# A nanobody against a Bacteroidota response regulator

## The starting design

The target is a two-component response regulator from Bacteroidota, possibly a single domain of it, and the binder is a 124-residue nanobody.

Target sequence: MKKILLVDDEPNIIMALEYTLRKNNYNIFIARDGEEAILLSEKLQPDLIILDIMMPKVDGYEVLEYLRQHETLKYTTQTIIISAKQKETDVQKALSLGAKEYIKKPFSMKKLLNTVTDLLTPNQ

Starting nanobody: DVQLVESGGGLVHPGGSLRLSCAASGRTSGIRIEGWFRQAPGKDREFVAAIILSNGRPYYADSVQGRFTISRDNDKNSVYLQMNSLKPEDTAVYYCAAVELGKSSSPGYFKEYWGRGTQVTVSS

Computed backbone of the complex, before any changes:
Amino acid sequence: MKKILLVDDEPNIIMALEYTLRKNNYNIFIARDGEEAILLSEKLQPDLIILDIMMPKVDGYEVLEYLRQHETLKYTTQTIIISAKQKETDVQKALSLGAKEYIKKPFSMKKLLNTVTDLLTPNQ
Amino acid sequence: DVQLVESGGGLVHPGGSLRLSCAASGRTSGIRIEGWFRQAPGKDREFVAAIILSNGRPYYADSVQGRFTISRDNDKNSVYLQMNSLKPEDTAVYYCAAVELGKSSSPGYFKEYWGRGTQVTVSS
């Protein structure tokens, strides 16, 4: 069962993501900020992180940099960014730090689920 | 510009206890997370425990949950790992680590600092 770490400080978004992803047989873990995301990544070694760039204390770019520098997770953990930031420079920065996809808020839950399935399905 | 020095390792019988210490010195103001990793011969380095400095919240690997306790003394810039009910499989070199995050002028900043390690041996 693939492990997904959800990183966002908005309860409604977390609730919707958790509900949808658990129904699709993913093992879901939740971090409310970037510091927690780093620690849970160490503990859980997730297959996928769904990450909000705008968080208190530690932003999502710091989490991306952590993953990029990590000896093992940089090869085994993929990242989807979800963000209200709309500027192309924000998108390109996240991709340059190793994010696989960038999804702008507000987003379609169907599009998110399709993206997750595409990234975590071995026969791609 | 951050130095970490571990102490407190040694030889102990199964079921015994040890207390590891890690003293941090240098430019520590950006350190947000401190923790412990371990590496047994022939194995990859693995996460043991960590603490978020701003709120003191601890995180533990499943293999040590309930047996190890991480804590911090802010006045001494030191983090501790109390290891109880030690087992032969806890035998490893234990490394202190610290994570610097979030420089105001450098979004996405991330840097790790590591100590040289201290040996813990649990043997009959």

Numbering runs sequentially along each chain, without an antibody scheme. All structures and effects here come from prediction, and real binding may differ.

The nanobody lies across two acidic target helices. On the first, its Ile33, Ala50, Ile52 and Tyr59 surround target Leu39, while framework Phe37 and Phe47 rest against target Glu42. Binder Arg32, Arg57 and Asp62 form salt bridges with target Glu35, Glu36 and Lys43, respectively. CDR3 extends toward the second helix, which carries target Glu62 and Tyr66.

Each candidate is built on the best design so far, the incumbent, and compared with it. Replacements are always in the binder.

## Ser54→Lys/Gly102→Arg

Ser54 in CDR2 grazes target Glu35 and Lys57, and the backbone of Gly102 in CDR3 hydrogen-bonds to target Glu62. The calculation strongly disfavors the pair and finds no reliable pose. Long side chains may not fit where small ones sat, but either replacement could be responsible.

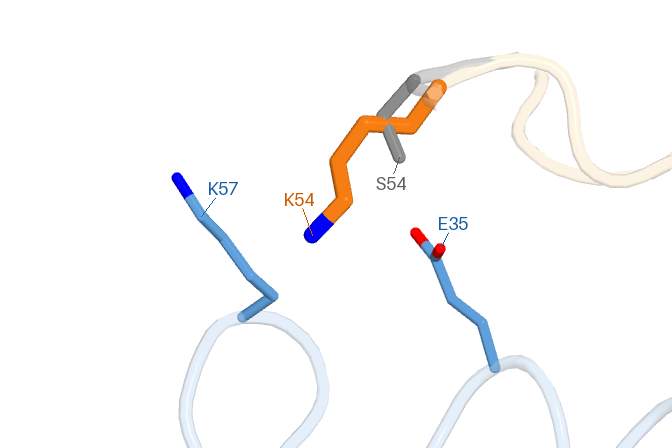
Ser54→Lys near target Glu35 and Lys57, with the old side chain gray, the new one orange and target residues blue. Each close-up shows one of several predicted models, with close polar atoms joined by dashes; only those that persist from model to model count as bonds in the text.

## Arg32→Glu

Arg32 in CDR1 lies against target Glu35, forms a salt bridge with it and hydrogen-bonds to the backbone of target Lys57. Glutamate is predicted to be very damaging, leaving no dependable complex. A negative charge facing Glu35 probably turns attraction into repulsion.

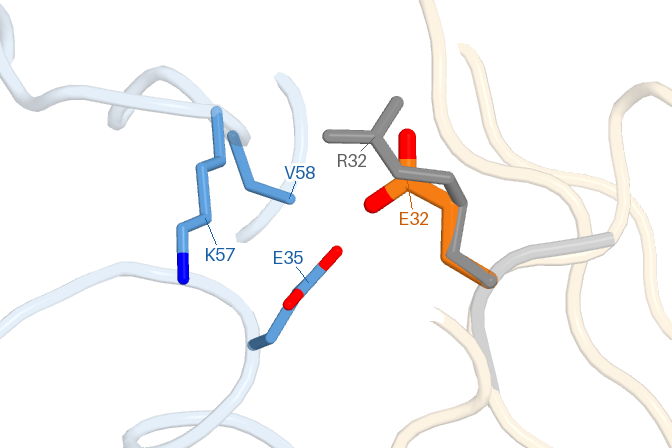
Arg32→Glu overlaid on the incumbent's pose, with target Glu35, Lys57 and Val58.

## Leu101→Glu

Leu101 in CDR3 nestles against target Ile38 and Val58. This candidate is disfavored. The nanobody docks differently, with Glu101 forming a salt bridge to the target's own Arg32. The original site, hydrophobic and flanked by glutamates, probably suits an acid poorly.

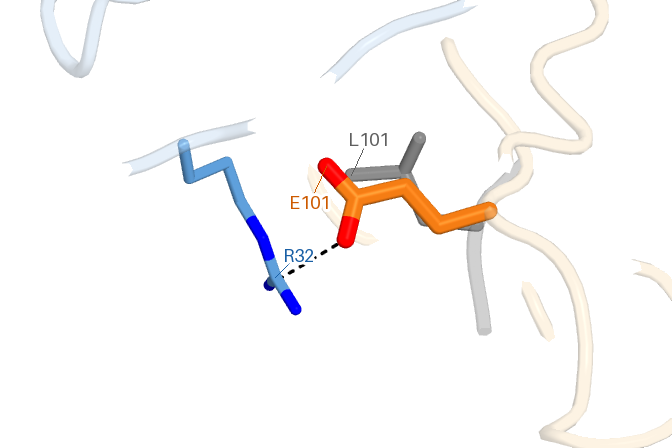
Leu101→Glu with the two binders superimposed, beside target Arg32.

## Arg32→Lys

Lysine keeps the positive charge with which Arg32 pairs with target Glu35, but lacks the guanidinium group that also reaches the target Lys57 backbone. The calculation strongly disfavors it and cannot place the binder with confidence. In this incumbent, charge alone seems insufficient, and arginine's reach and hydrogen bonding may matter.

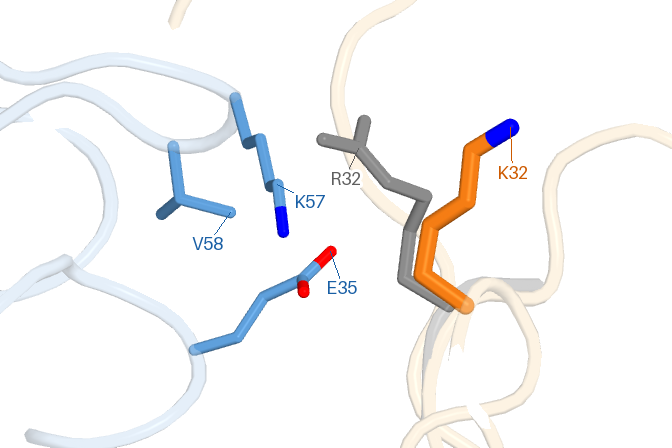
Arg32→Lys overlaid on the incumbent's pose, with target Glu35, Lys57 and Val58.

## Ser54→Glu

Here Ser54, in light contact with target Glu35 and Lys57, is replaced alone. The predicted damage is severe, and no convincing pose emerges. Glutamate could in principle pair with Lys57, but its extra size and the nearby charge of Glu35 probably outweigh that.

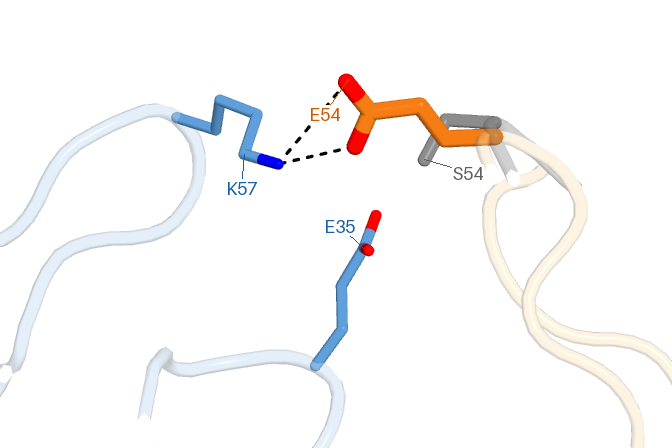
Ser54→Glu beside target Glu35 and Lys57.

## Leu101→Asn

Asparagine is close to leucine in size, but offers target Ile38 and Val58 a polar amide. It is heavily disfavored, with no trustworthy pose. It likely gives up the hydrophobic contact while being too short to find a polar partner in exchange.

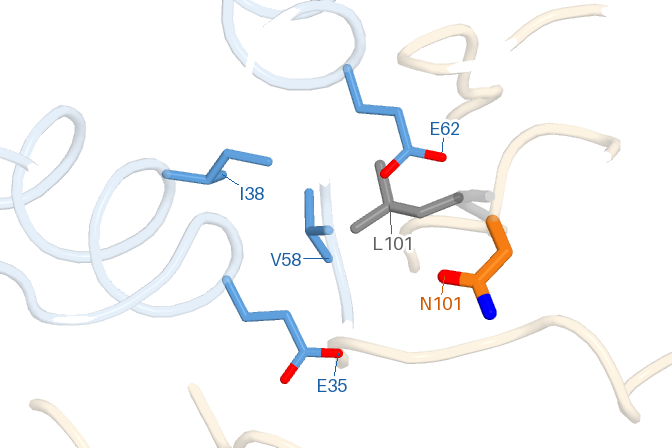
Leu101→Asn overlaid on the incumbent's pose, with target Glu35, Ile38, Val58 and Glu62.

## Ile52→Gly

Ile52 in CDR2 covers target Glu35 and Leu39. Removing its side chain is predicted to be highly damaging, and the docking becomes uncertain. Glycine probably leaves a gap over Leu39 and may also loosen the loop.

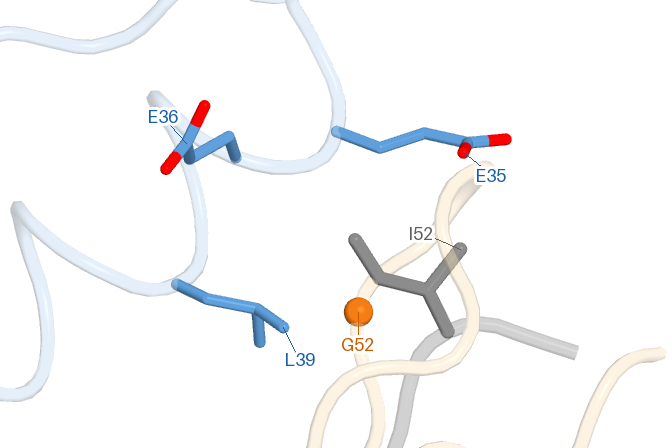
Ile52→Gly overlaid on the incumbent's pose, with target Glu35, Glu36 and Leu39.

## Phe110→Gln

Phe110 in CDR3 leans on target Glu65, Tyr66 and Gln69. The calculation comes down firmly against glutamine, yielding no settled pose. A polar amide is presumably a poor substitute for a nonpolar surface against the Tyr66 ring.

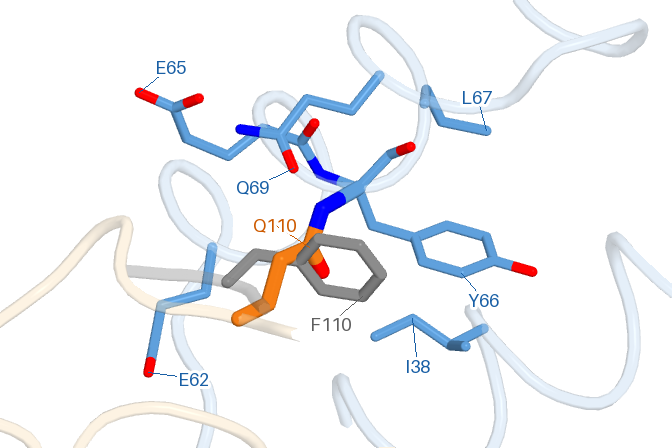
Phe110→Gln among target Ile38, Glu62, Glu65, Tyr66 and Gln69.

## Ser54→Phe

This candidate puts an uncharged ring where Ser54 skims target Glu35 and Lys57. It is strongly disfavored and has no reliable pose. Since both an acid and an aromatic fare badly here, size is the simplest explanation: a light contact need not mean spare room.

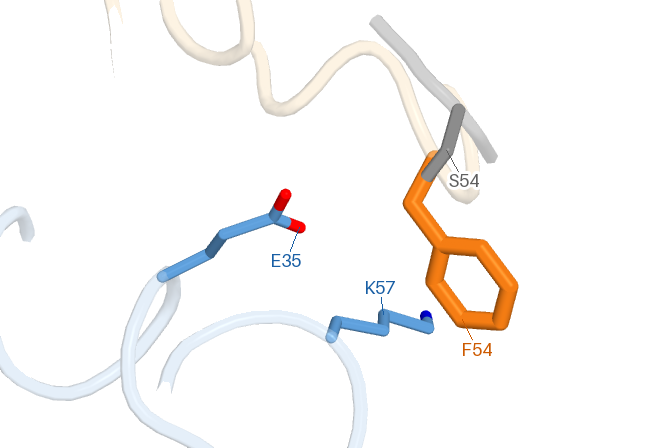
Ser54→Phe overlaid on the incumbent's pose, with target Glu35 and Lys57.

## Gly108→Ala

Gly108 in CDR3 brushes target Asp59, Tyr61, Glu62 and Glu65. Alanine is predicted to be tolerated, with no clear gain, so the starting design remains the incumbent. Ala108 rests on target Glu62 and binder Ser54 gains a hydrogen bond to target Glu35, while binder Asp62 loses its salt bridge to target Lys43. These changes may roughly cancel.

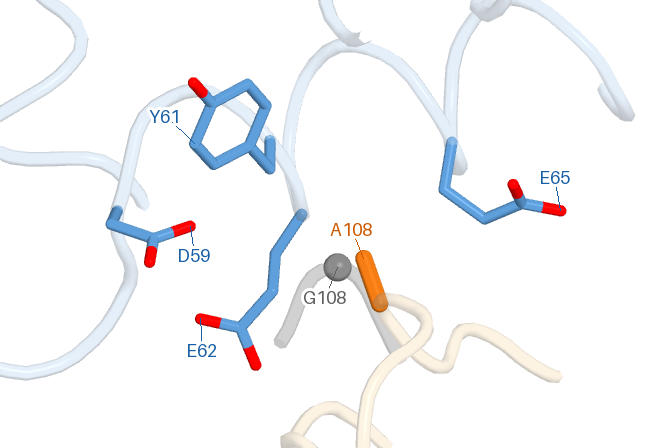
Gly108→Ala near target Asp59, Tyr61, Glu62 and Glu65.

## Glu112→Lys

Glu112 in CDR3 has no lasting contact with the target. Reversing its charge is strongly favored by the calculation, and this candidate becomes the incumbent. Lys112 forms a salt bridge with target Glu42. The replacement probably helps twice, removing a negative charge near an acidic surface and supplying a positive partner.

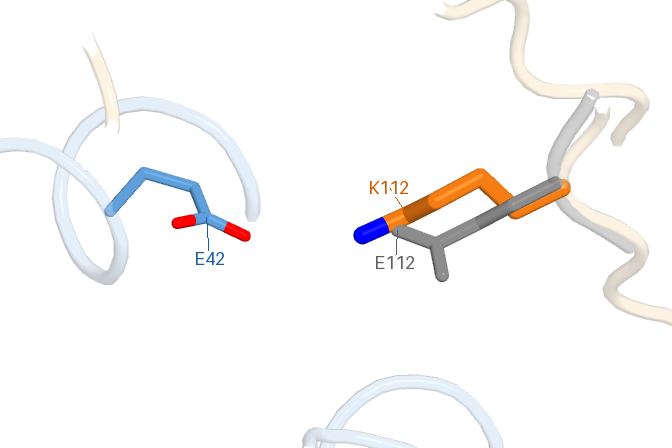
Glu112→Lys and target Glu42.

## Arg32→Lys with Lys112 in place

In the new incumbent, Arg32 still lies against target Glu35 and forms a salt bridge with it. This time lysine is predicted to be tolerated, though without advantage, so arginine stays. Lys32 touches Glu35 but loses the salt bridge; binder Phe47 gains contact with target Leu39, and binder Asp62 parts from target Lys43. Lys112 may anchor the complex enough to make Arg32 less critical. The same replacement can fare very differently in different backgrounds.

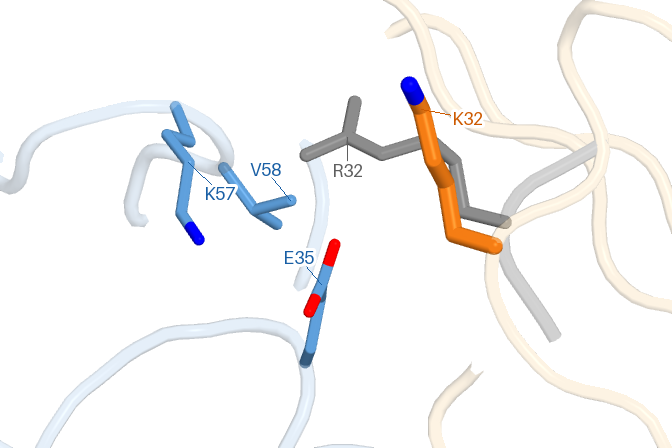
Arg32→Lys beside target Glu35, Lys57 and Val58.

## Leu101→Gln

Leu101 still sits on target Ile38 and Val58. Glutamine is predicted to be advantageous and joins Lys112 in the incumbent. Gln101 hydrogen-bonds to target Glu62. Being longer than asparagine and, unlike glutamate, a neutral hydrogen-bond donor, it plausibly suits this partner better, although those two were tried without Lys112.

Other contacts shift too. Binder Phe47 and Ile52 reach target Leu39 and Glu36, respectively, and Ser54 hydrogen-bonds to target Glu35. Binder Ile33, Asp62 and Phe110 lose their respective contacts with target Glu35, Lys43 and Glu65.

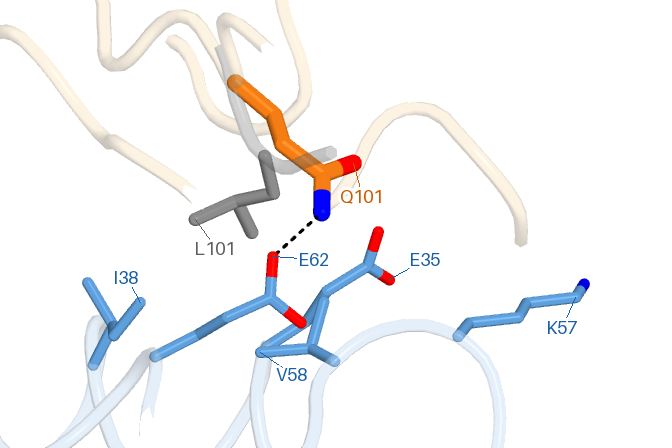
Leu101→Gln among target Glu35, Ile38, Lys57, Val58 and Glu62.

## Tyr59→His

Tyr59 in CDR2 hydrogen-bonds to target Glu36 and lies across Glu36, Leu39 and Leu40. The calculation is indifferent to histidine, and tyrosine is retained. His59 keeps only the Leu39 contact, which suggests that a ring against Leu39 supplies much of what this position needs.

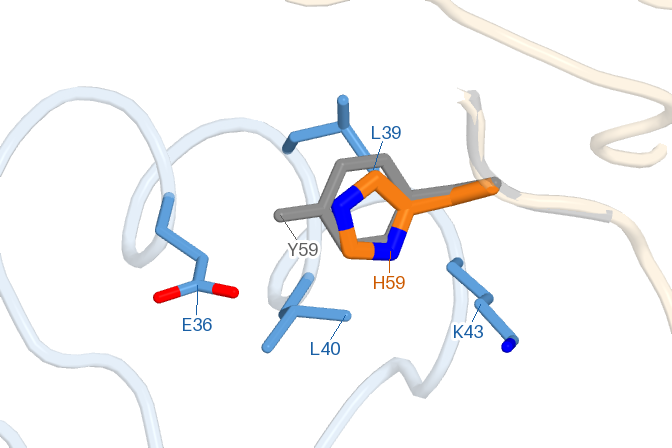
Tyr59→His with target Glu36, Leu39, Leu40 and Lys43.

## Gly108→Pro/Phe110→Met

In this incumbent, Gly108 lightly touches target Glu62 and Glu65, while Phe110 sits among target Ile38, Val58, Glu62 and Tyr66. The calculation favors the pair, and both are carried forward. Pro108 only grazes Glu65, and Met110 keeps the ring's partners. Binder Val99 gains contact with target Ile38, and Ile33 returns to target Glu35. Proline may stiffen CDR3, and methionine, nonpolar unlike glutamine, may mold to the pocket. Neither was tried alone, so the credit cannot be divided.

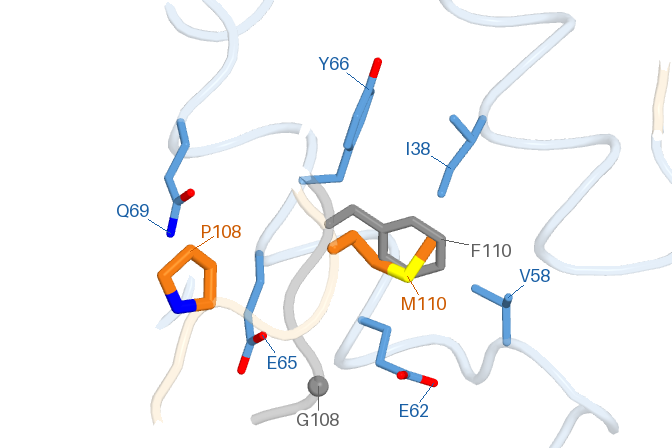
Gly108→Pro/Phe110→Met near target Ile38, Val58, Glu62, Glu65 and Tyr66.

## Ile52→Lys/Arg57→Tyr

Ile52 now contacts target Glu35, Glu36 and Leu39, while Arg57, also in CDR2, no longer has a consistent partner. Together the replacements are predicted to be very damaging, and no credible pose remains. Losing hydrophobic cover over Leu39 would fit the glycine result, but removing Arg57's charge near an acidic helix may contribute.

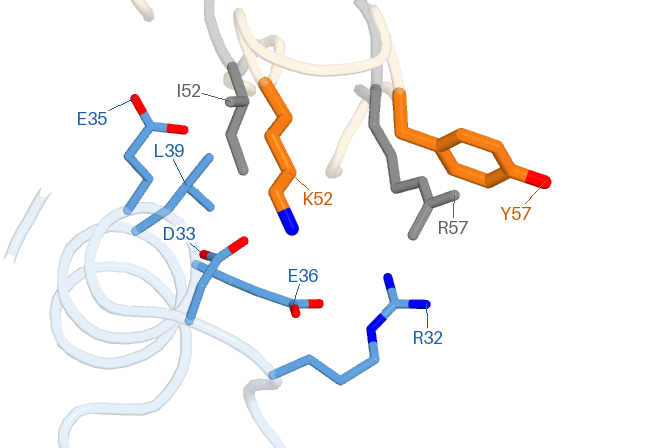
Ile52→Lys/Arg57→Tyr overlaid on the incumbent's pose, with target Asp33, Glu35, Glu36 and Leu39.

## Tyr59→Met/Pro107→Tyr

Tyr59 hydrogen-bonds to target Glu36 and covers Leu39 and Leu40, whereas Pro107 in CDR3 makes no persistent contact. This combination is disfavored. Met59 touches target Leu39, Leu40 and Lys43 but leaves Glu36, and Tyr107 just reaches target Leu97. Binder Ile33 and Val99 lose target Leu39 and Ile38, respectively. Histidine gave up Glu36 without a clear cost, so the loss of the ring or a reshaped CDR3 is a likelier cause.

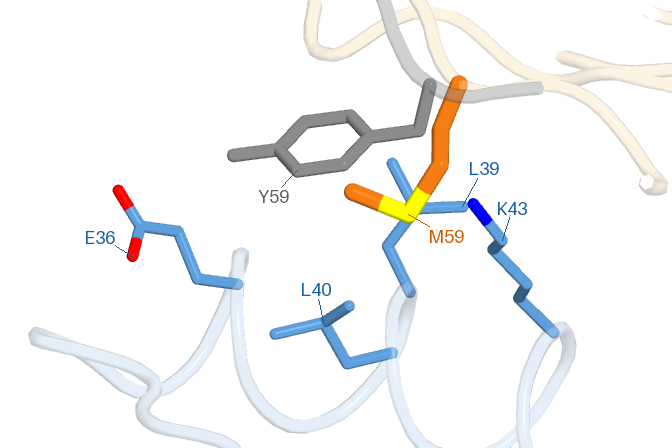
Tyr59→Met with target Glu36, Leu39, Leu40 and Lys43.

## Ile33→Gln

Ile33 in CDR1 fits against target Glu35, Ile38 and Leu39. Glutamine is predicted to be damaging. It keeps Leu39 and hydrogen-bonds to the Glu35 backbone, but leaves Ile38. Elsewhere, binder Ser54 loses a hydrogen bond to target Lys57, Val99 leaves target Ile38, and Lys112 loses a salt bridge with target Glu71. The new hydrogen bond apparently cannot repay the disturbed hydrophobic packing.

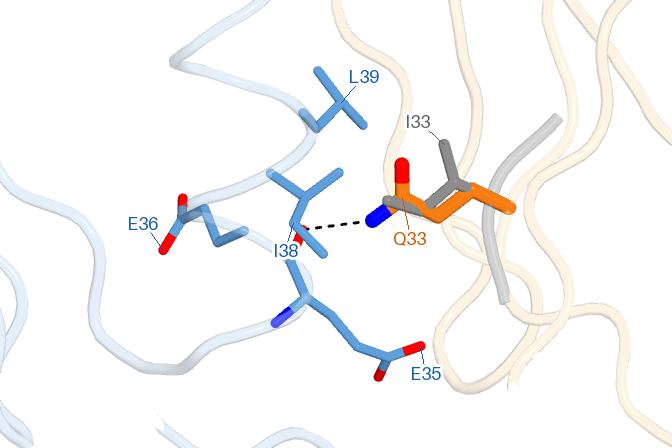
Ile33→Gln against target Glu35, Glu36, Ile38 and Leu39.

## The final design

The best design carries Leu101→Gln/Gly108→Pro/Phe110→Met/Glu112→Lys, all in CDR3. The calculation strongly favors it over the start and models its interface with confidence.

Final nanobody: DVQLVESGGGLVHPGGSLRLSCAASGRTSGIRIEGWFRQAPGKDREFVAAIILSNGRPYYADSVQGRFTISRDNDKNSVYLQMNSLKPEDTAVYYCAAVEQGKSSSPPYMKKYWGRGTQVTVSS

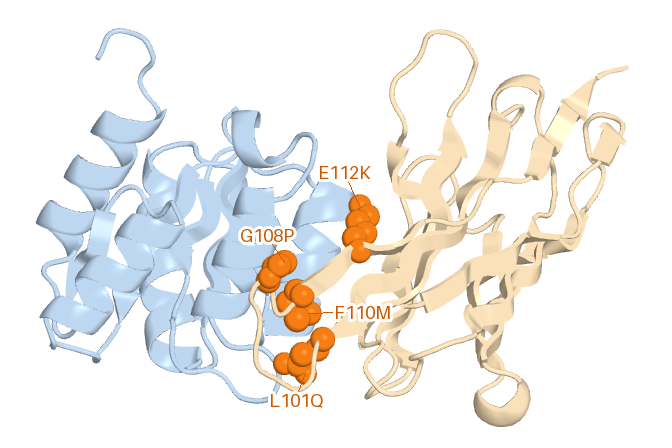
The final complex, target pale blue and binder pale orange, with side chains that differ from the start as orange spheres.

## What this target wants from a binder

The predictions favor a hydrophobic center over target Ile38 and Leu39, supplied by binder Ile33, Phe47, Ala50, Ile52 and Val99, with a ring such as tyrosine or histidine at 59. Position 110 prefers a nonpolar side chain against target Val58 and Tyr66, and methionine does well there alongside Pro108.

Around that center, the acidic rim calls for positive charges and hydrogen-bond donors. Binder Lys112 pairs with target Glu42 and Glu71, and Gln101 bonds to target Glu62 and the Lys57 backbone. A small Ser54 reaches target Glu35 and Lys57. Arginine is the safer choice at binder position 32, although lysine is tolerated once Lys112 is present.

The calculations argue against acids at binder positions 32, 54, 101 and 112, bulk at 54, a short amide at 101, glutamine at 33 or 110, and stripping the side chain from 52.